The surface in question belongs to an antibiotic biosynthesis monooxygenase from Gammaproteobacteria. The binder covers helices bearing lysines, arginines and hydrophobic side chains, a glycine-rich loop, and neighbouring strands.

Target sequence: MAIGIIARLKIKEGMNEEFEGIFLKLQAAVAEKEPGNNFYALHKSADDPQTYVVLEQYSDEDALKAHGGSDHFRSLGREMGKCMDGGPQLEQMQAV

Our starting binder is a nanobody: EVQLVESGGGLVQAGDSLRLSCTASGRIISVLDKAWFRQAPGKEREFVSVISNDGGRTDYADSVRGRFSISADSAKNTVYLQMNSLKPEDTAVYYCAVVWVDPEGTDYDDWQITHWGQGTQVTVSS

Co-folded model of the target and the binder:
Amino acid sequence: MAIGIIARLKIKEGMNEEFEGIFLKLQAAVAEKEPGNNFYALHKSADDPQTYVVLEQYSDEDALKAHGGSDHFRSLGREMGKCMDGGPQLEQMQAV
Amino acid sequence: EVQLVESGGGLVQAGDSLRLSCTASGRIISVLDKAWFRQAPGKEREFVSVISNDGGRTDYADSVRGRFSISADSAKNTVYLQMNSLKPEDTAVYYCAVVWVDPEGTDYDDWQITHWGQGTQVTVSS
């Protein structure tokens, strides 16, 4: 069963471009190294410039575990974390 | 929504044992590490213990290493903290947490936690 993830992120004032740059590196690494990732896409809120949502899908739980444990996610995640105002709000869903 | 509910806190004597439980309700991030933190009166919240999603890796703050043991039952969406040889300095509110990205050491920042529990009080009298 494919697994959907919504990640809502709040970005510190003035750090949007830096955050977006780091995310693009992460997105490229996910595309290159994670065959079990179906999509990994950043969206910016039209009404709040500091709010972003990442939409993600993985083929199964092992693919999601591989993402969370990957060197590229952990390294670039820590870089993104410096841009973030608090932790992400995450929701996990099953595809139908 | 994800909700984390701690239970098992209480008043005990120094040297006693206590077991905390944290049960997730709603949709949960099944592959993420789970952790315990605590906050003593007038102090900042501090890391206590973490367990990897598969139970294969655990870590502990130095102040509790050898006395506390973290475990998980994924079938019940529950993480446990067994606290042995309790001391008055262990008195705190204990919080369950879900870790988004682990630190390089044991120093956690707020951005690394995606979900916090409500907390359960542990009081250890001398």

Residues are numbered sequentially along each chain, not by an antibody scheme, and CDR1 to CDR3 are the nanobody's binding loops. Every structure and outcome here is a computed prediction, not a laboratory measurement. Each step edits the running best binder, initially the starting design.

## Step 1: Trimming CDR3

Problem: Is the Asp109→Leu, Trp111→Gly variant affinity-enhancing, affinity-reducing or neutral?

Solution: Affinity-reducing, as predicted. Trp111 rests against target Arg78, Gly81 and Gly86, whereas glycine only skims that area, and Leu109 hardly reaches target Lys82. Binder Asp102 also loses its salt bridge to target Arg78. Either loss may contribute, and we keep the starting design.

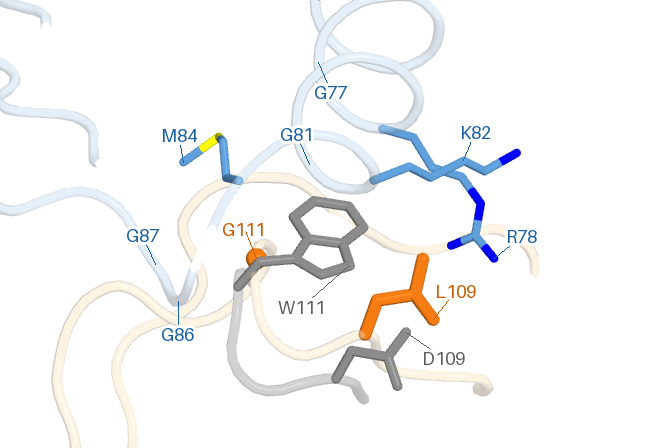
Trp111→Gly and Asp109→Leu, with old side chains gray, new ones orange, and target residues, including Arg78, Gly81 and Lys82, blue. In every panel, a dashed line is a polar contact in that particular model; the text follows the consensus of the predictions, so the two can differ.

## Step 2: Hydrophobic residues in CDR1

Problem: Would Ile29→Met with Val31→Tyr strengthen the binder's grip?

Solution: No, predicted binding stays roughly where it was. Met29 gives up isoleucine's contacts with target Leu90 and Gln92, but binder Ile28 moves onto that leucine, perhaps compensating. Tyr31 keeps target Leu64 and trades Lys65 for Ile5. Neither edit is kept.

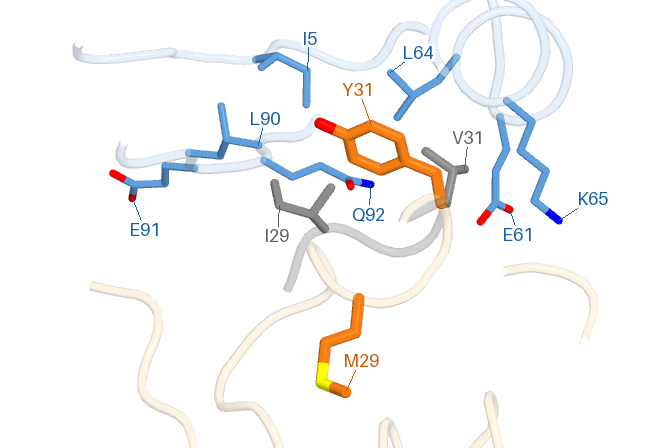
Val31→Tyr and Ile29→Met beside target Ile5, Leu64 and Leu90.

## Step 3: Conservative swaps in CDR3

Problem: Does the Asp110→Glu, Thr114→Ser variant outperform the running best?

Solution: No, it is predicted to underperform. Serine keeps a hydroxyl yet loses threonine's hydrogen bond to the target Pro88 backbone, while position 110 stays peripheral. Binder Asp102 also loses its bonds to target Arg78, so even mild edits can apparently unsettle a loop.

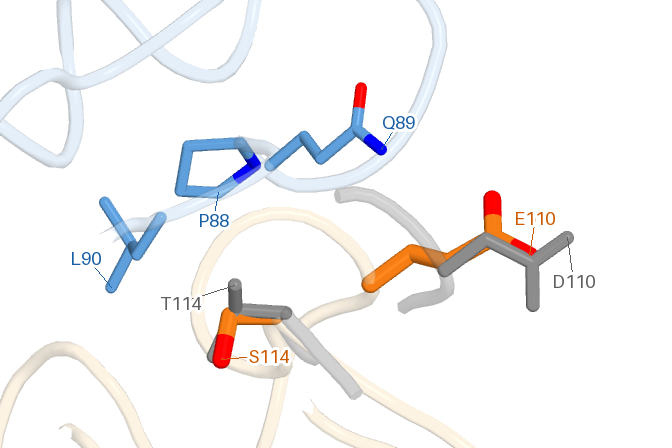
Thr114→Ser and Asp110→Glu with target Pro88, Gln89 and Leu90.

## Step 4: Amide, acid and ring

Problem: How would you classify the effect of Ile29→Gln, Glu104→Asp and Thr114→Tyr on affinity?

Solution: The prediction is affinity-reducing. Gln29 leaves target Leu90 and Gln92, and the shorter Asp104 no longer reaches target Arg78. Tyr114 moves its hydrogen bond along the target backbone from Pro88 to Leu90, seemingly without making up the difference.

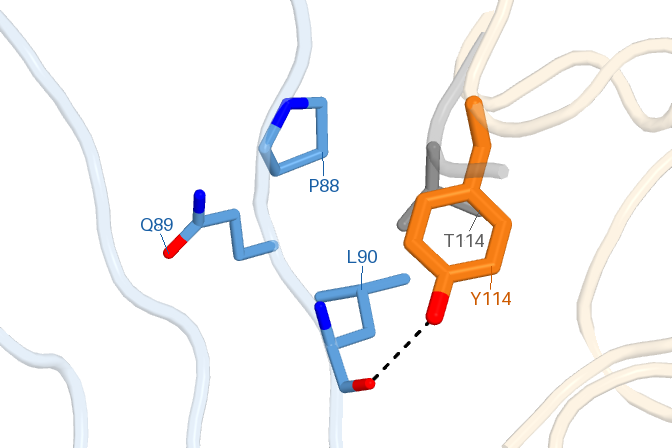
Thr114→Tyr beside target Pro88, Gln89 and Leu90.

## Step 5: Rearranging charges

Problem: Would Ile29→Lys, Ser30→Glu and Asp54→Leu tighten the grip?

Solution: No, the modelled grip is far weaker. Ser30 hydrogen-bonds to target Glu61, and glutamate puts a negative charge beside that acid. Repulsion is a plausible cause, though not isolated: Lys29 also loses its hold, while Leu54 gains contact with target Lys65.

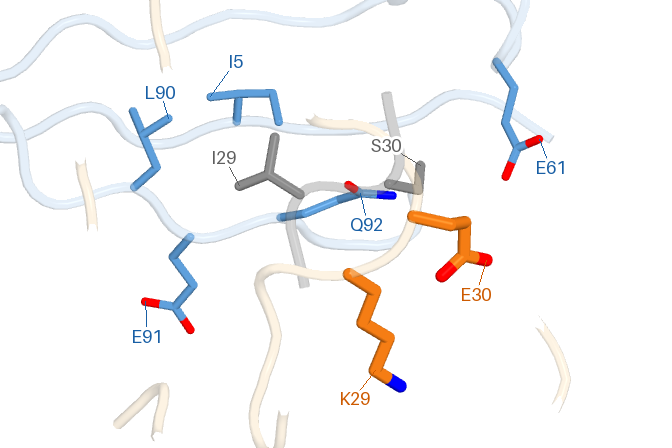
Ile29→Lys and Ser30→Glu near target Glu61, Leu90 and Gln92.

## Step 6: Along CDR1

Problem: Does the Arg27→Gly, Ile28→Glu, Leu32→Ile variant bind better than the running best?

Solution: No, it is expected to underperform. Gly27 cannot form arginine's salt bridge to target Glu91, which may matter. Positions 28 and 32 only brush the target, before and after.

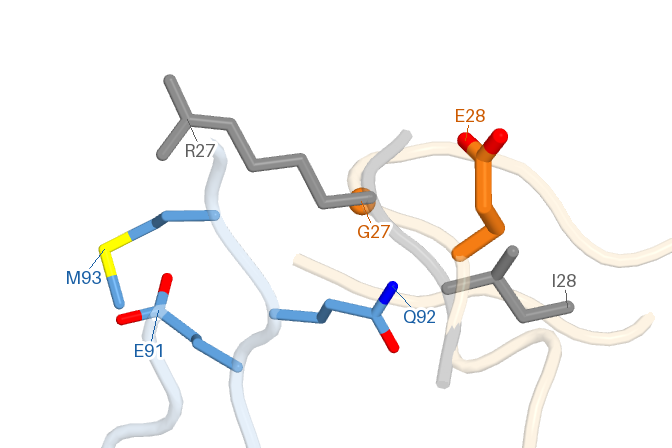
Arg27→Gly and Ile28→Glu near target Glu91 and Gln92.

## Step 7: Branched side chains

Problem: Do Glu104→Ile, Trp111→Thr and Thr114→Leu enhance affinity, reduce it or leave it alone?

Solution: They reduce predicted affinity. Thr111 gains a backbone hydrogen bond with target Gly87 but lacks tryptophan's reach to Arg78 and Gly81. Ile104 only grazes that arginine, and Leu114 has no hydroxyl for the target Pro88 backbone. The losses seem to outweigh new contacts elsewhere.

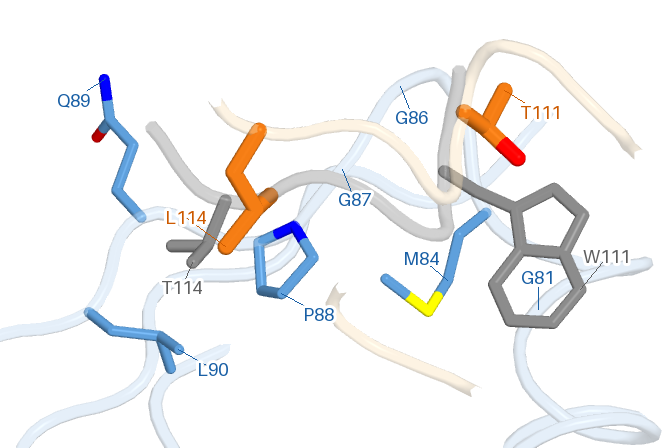
Trp111→Thr and Thr114→Leu along target Gly86, Gly87 and Pro88.

## Step 8: Threonine, proline and glycine

Problem: Would Val31→Thr, Asp102→Pro and Trp111→Gly strengthen binding?

Solution: No, computed binding is about unchanged. Thr31, shaped like valine, still meets target Leu64 and Lys65. Pro102 forfeits the salt bridges to target Arg74 and Arg78 but keeps a backbone hydrogen bond to the latter, and the tryptophan's packing goes. The contacts do not explain why this costs so little. We still hold the starting design.

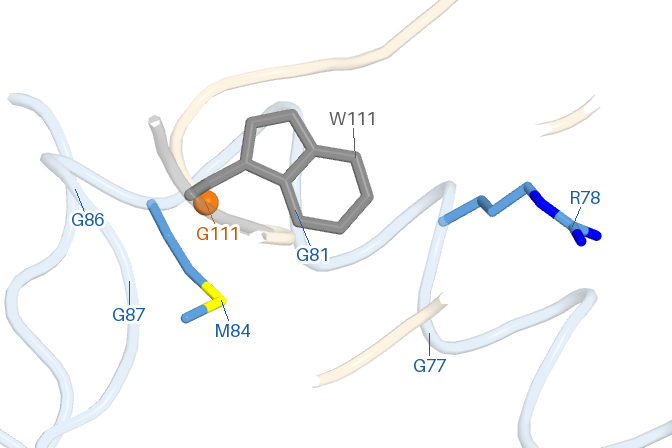
Trp111→Gly near target Arg78, Gly81 and Gly86.

## Step 9: CDR1 and CDR2 together

Problem: Does the Ile29→Val, Asn53→Phe, Gly56→Ser variant outperform the running best?

Solution: Yes, it outperforms in the prediction. Asn53 scarcely meets target Lys65, whereas phenylalanine settles against it, and a ring suits lysine's long hydrocarbon stem. That may be the gain, since Val29 and Ser56 make no lasting contact, but no variant isolates it. All three edits go forward.

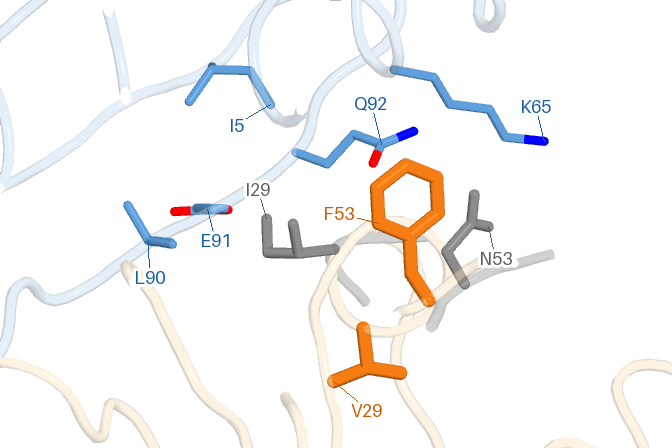
Ile29→Val and Asn53→Phe with target Lys65, Leu90 and Gln92.

## Step 10: Aliphatic swaps and an arginine

Problem: Is the Ile28→Leu, Leu32→Val, Trp111→Arg variant enhancing, reducing or neutral for affinity?

Solution: Reducing, by prediction. In the running best, Ile28 lies on target Leu90 and Gln92; Leu28 loses both, and Val32 stays marginal. Arg111 makes hydrogen bonds to the target backbone but approaches target Lys12, where like charges may repel.

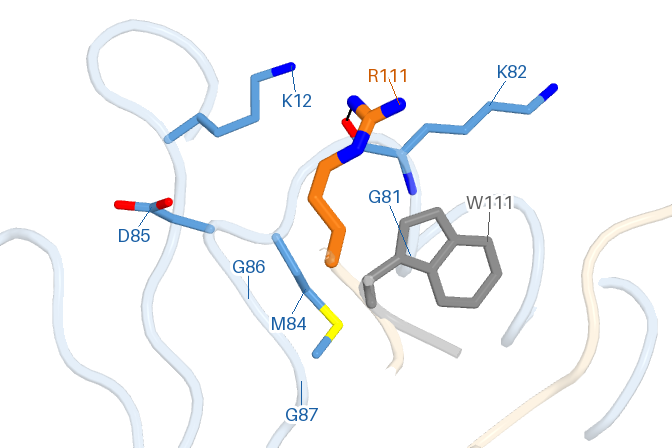
Trp111→Arg among target Lys12, Lys82, Met84 and Gly87.

## Step 11: Exchanging isomers

Problem: Would Leu32→Ile with Ile113→Leu improve the grip?

Solution: No, the predicted grip weakens. Old and new side chains alike merely graze target Leu90 and Gly87, respectively, and binder Arg27 even regains its salt bridge to target Glu91. The contacts leave this result unexplained.

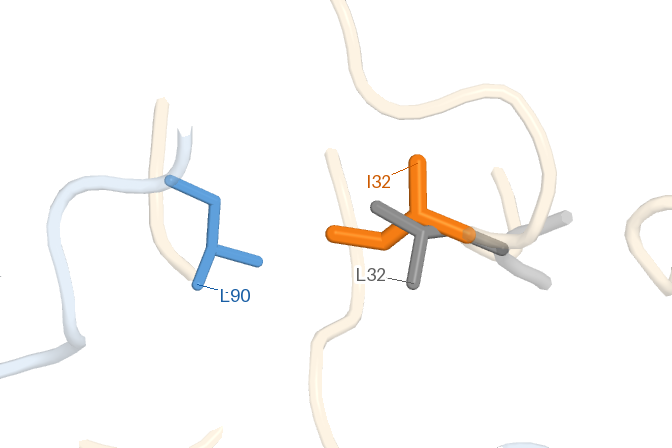
Leu32→Ile beside target Leu90.

## Step 12: The fringe of CDR3

Problem: Does the Pro103→Ser, Asp109→Leu variant beat the running best at binding?

Solution: Yes, it is computed to outperform. Neither position engages the target appreciably, before or after. Elsewhere, binder Leu32 meets target Leu90, binder Phe53 reaches target Gly68, and binder Asp33 forms a salt bridge with target Arg74. The benefit looks indirect, perhaps a resettling of the loops. We keep both edits.

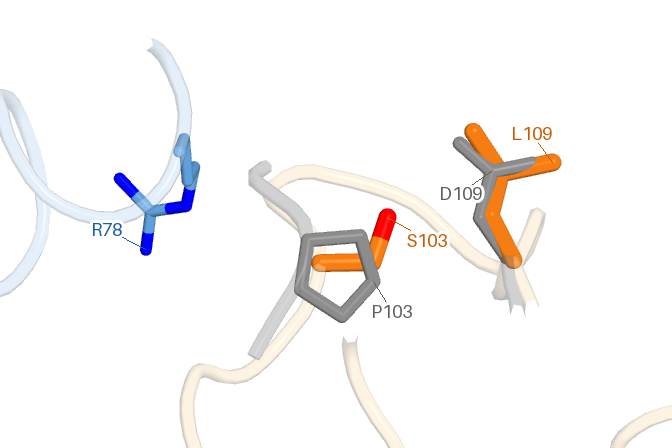
Pro103→Ser and Asp109→Leu with target Arg78.

## Step 13: A familiar pair

Problem: How would you classify the effect of Asp102→Pro with Trp111→Gly now?

Solution: Affinity-reducing, as modelled. Pro102 loses the salt bridges to target Arg74 and Arg78 and, unlike in step 8, the backbone hydrogen bond too. Gly111 sheds the tryptophan's packing, and binder Leu32 and Asp33 lose their new contacts. The cost seems to depend on the surrounding sequence.

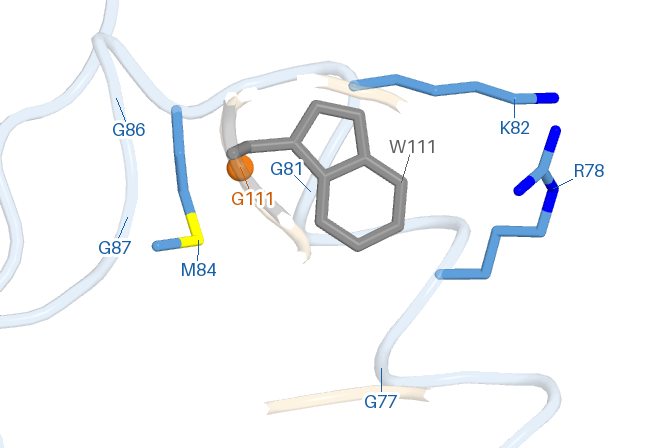
Trp111→Gly beside target Arg78, Gly81 and Met84.

## Step 14: Methionine and phenylalanine

Problem: Would Leu32→Met with Ile113→Phe strengthen the hold?

Solution: No, predicted binding is much weaker. Met32 still lies on target Leu90, and Phe113, like isoleucine, hardly touches target Gly87. The new shapes might disturb the binder's own loops, but the contacts do not account for so large a drop.

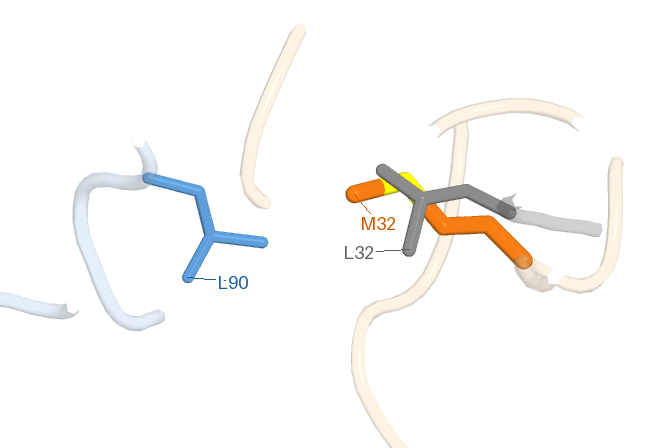
Leu32→Met beside target Leu90.

## Step 15: One larger, one smaller

Problem: Does the Ser52→Arg, Trp111→Gly variant outperform the running best?

Solution: Yes, it is predicted to outperform. Where serine makes no steady contact, Arg52 lies against target Arg74, despite the like charges of that residue and target Arg78. The tryptophan's packing goes, but binder Trp100 gains target Gly77, binder Leu109 gains target Lys82, and binder Asp110 bonds backbone to backbone with target Gly87. Glycine may let this version of CDR3 settle closer, though neither edit can take sole credit. Both go forward.

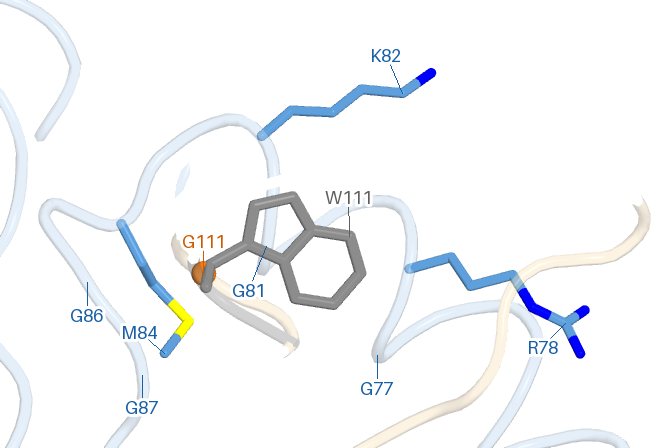
Trp111→Gly with target Gly77, Lys82 and Gly87.

## Step 16: Adding hydroxyls

Problem: Are Arg27→Tyr and Leu109→Ser together affinity-enhancing, affinity-reducing or neutral?

Solution: Neutral, by prediction. Tyr27 rests on target Gln92, which arginine now only brushes. Ser109 keeps target Lys82 and adds a hydrogen bond to the Gly81 backbone. Binder Ile28, however, leaves target Leu90 and Gln92, possibly cancelling the gains. The running best stands.

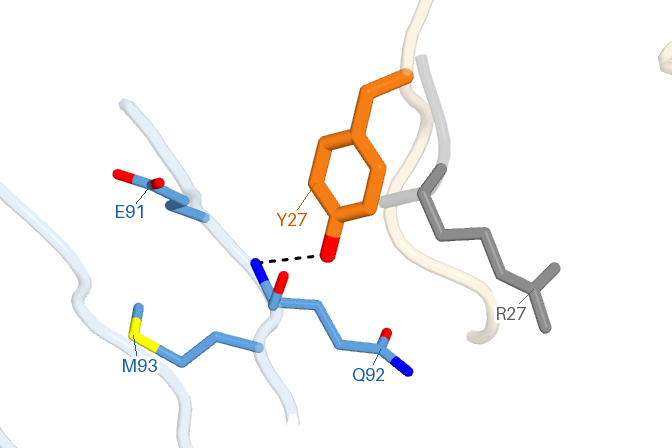
Arg27→Tyr near target Glu91 and Gln92, with the old binder laid onto the new pose.

## Step 17: Polar edits in CDR3

Problem: Would Ser103→Arg, Asp110→Asn and Gly111→Ser strengthen the grip?

Solution: No, the computed grip weakens. Arg103 and Ser111 turn glancing contacts into packing, on target Arg78 and around target Gly81 respectively. Yet binder positions 110 and 113 lose their backbone hydrogen bonds with target Gly87, and binder Ile28 again lets go. Those contacts may be worth more than the new ones.

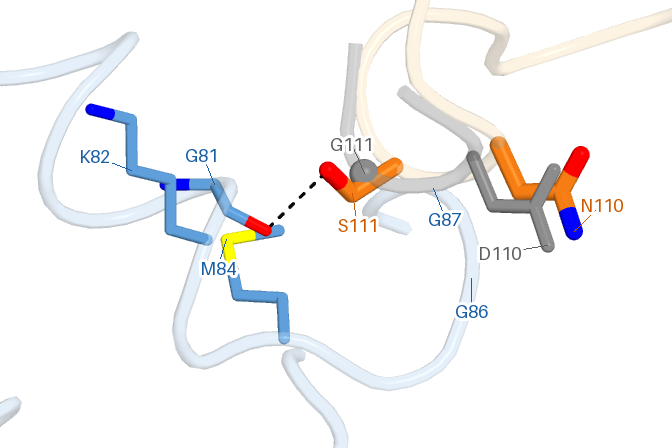
Gly111→Ser and Asp110→Asn near target Gly81, Met84 and Gly87.

## What this target wants

The overall best comes from step 15 and is predicted to bind far better than the start. It carries Ile29→Val, Ser52→Arg, Asn53→Phe, Gly56→Ser, Pro103→Ser, Asp109→Leu and Trp111→Gly.

Final sequence: EVQLVESGGGLVQAGDSLRLSCTASGRIVSVLDKAWFRQAPGKEREFVSVIRFDGSRTDYADSVRGRFSISADSAKNTVYLQMNSLKPEDTAVYYCAVVWVDSEGTDYLDGQITHWGQGTQVTVSS

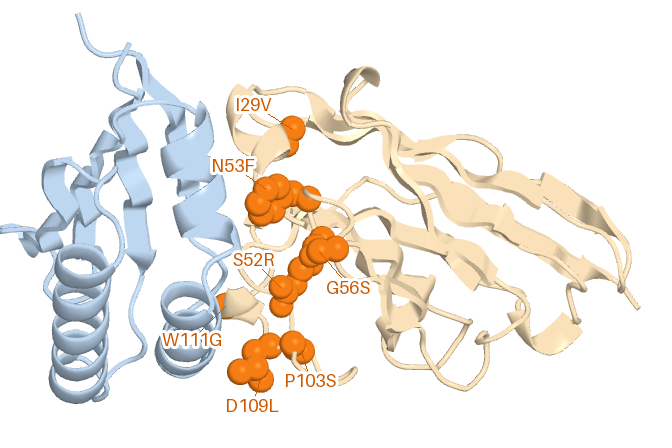
The final complex, with the target pale blue, the binder pale orange and side chains that differ from the start as orange spheres.

On the helices, the predictions favor aromatic and acidic side chains. Binder Phe53 covers target Lys65, Gly68 and Gly69, while binder Trp100, never edited, lies among target Phe73, Met80 and Met84. Binder Asp33 and Asp102 pair with target Arg74, the latter also with target Arg78, and binder Arg52 is accommodated alongside.

They also favor aliphatic packing, with binder Ile28 and Leu32 on target Leu90, and a CDR3 whose backbone at 110 and 113 pairs with target Gly87. Glycine at binder position 111 suits this arrangement only in certain company.

The predictions discourage an acid at binder position 30, facing target Glu61. Every variant replacing binder Ile28, Leu32, Ile113 or Thr114 also fares worse, although those edits always come with others, so their individual effects remain inferences.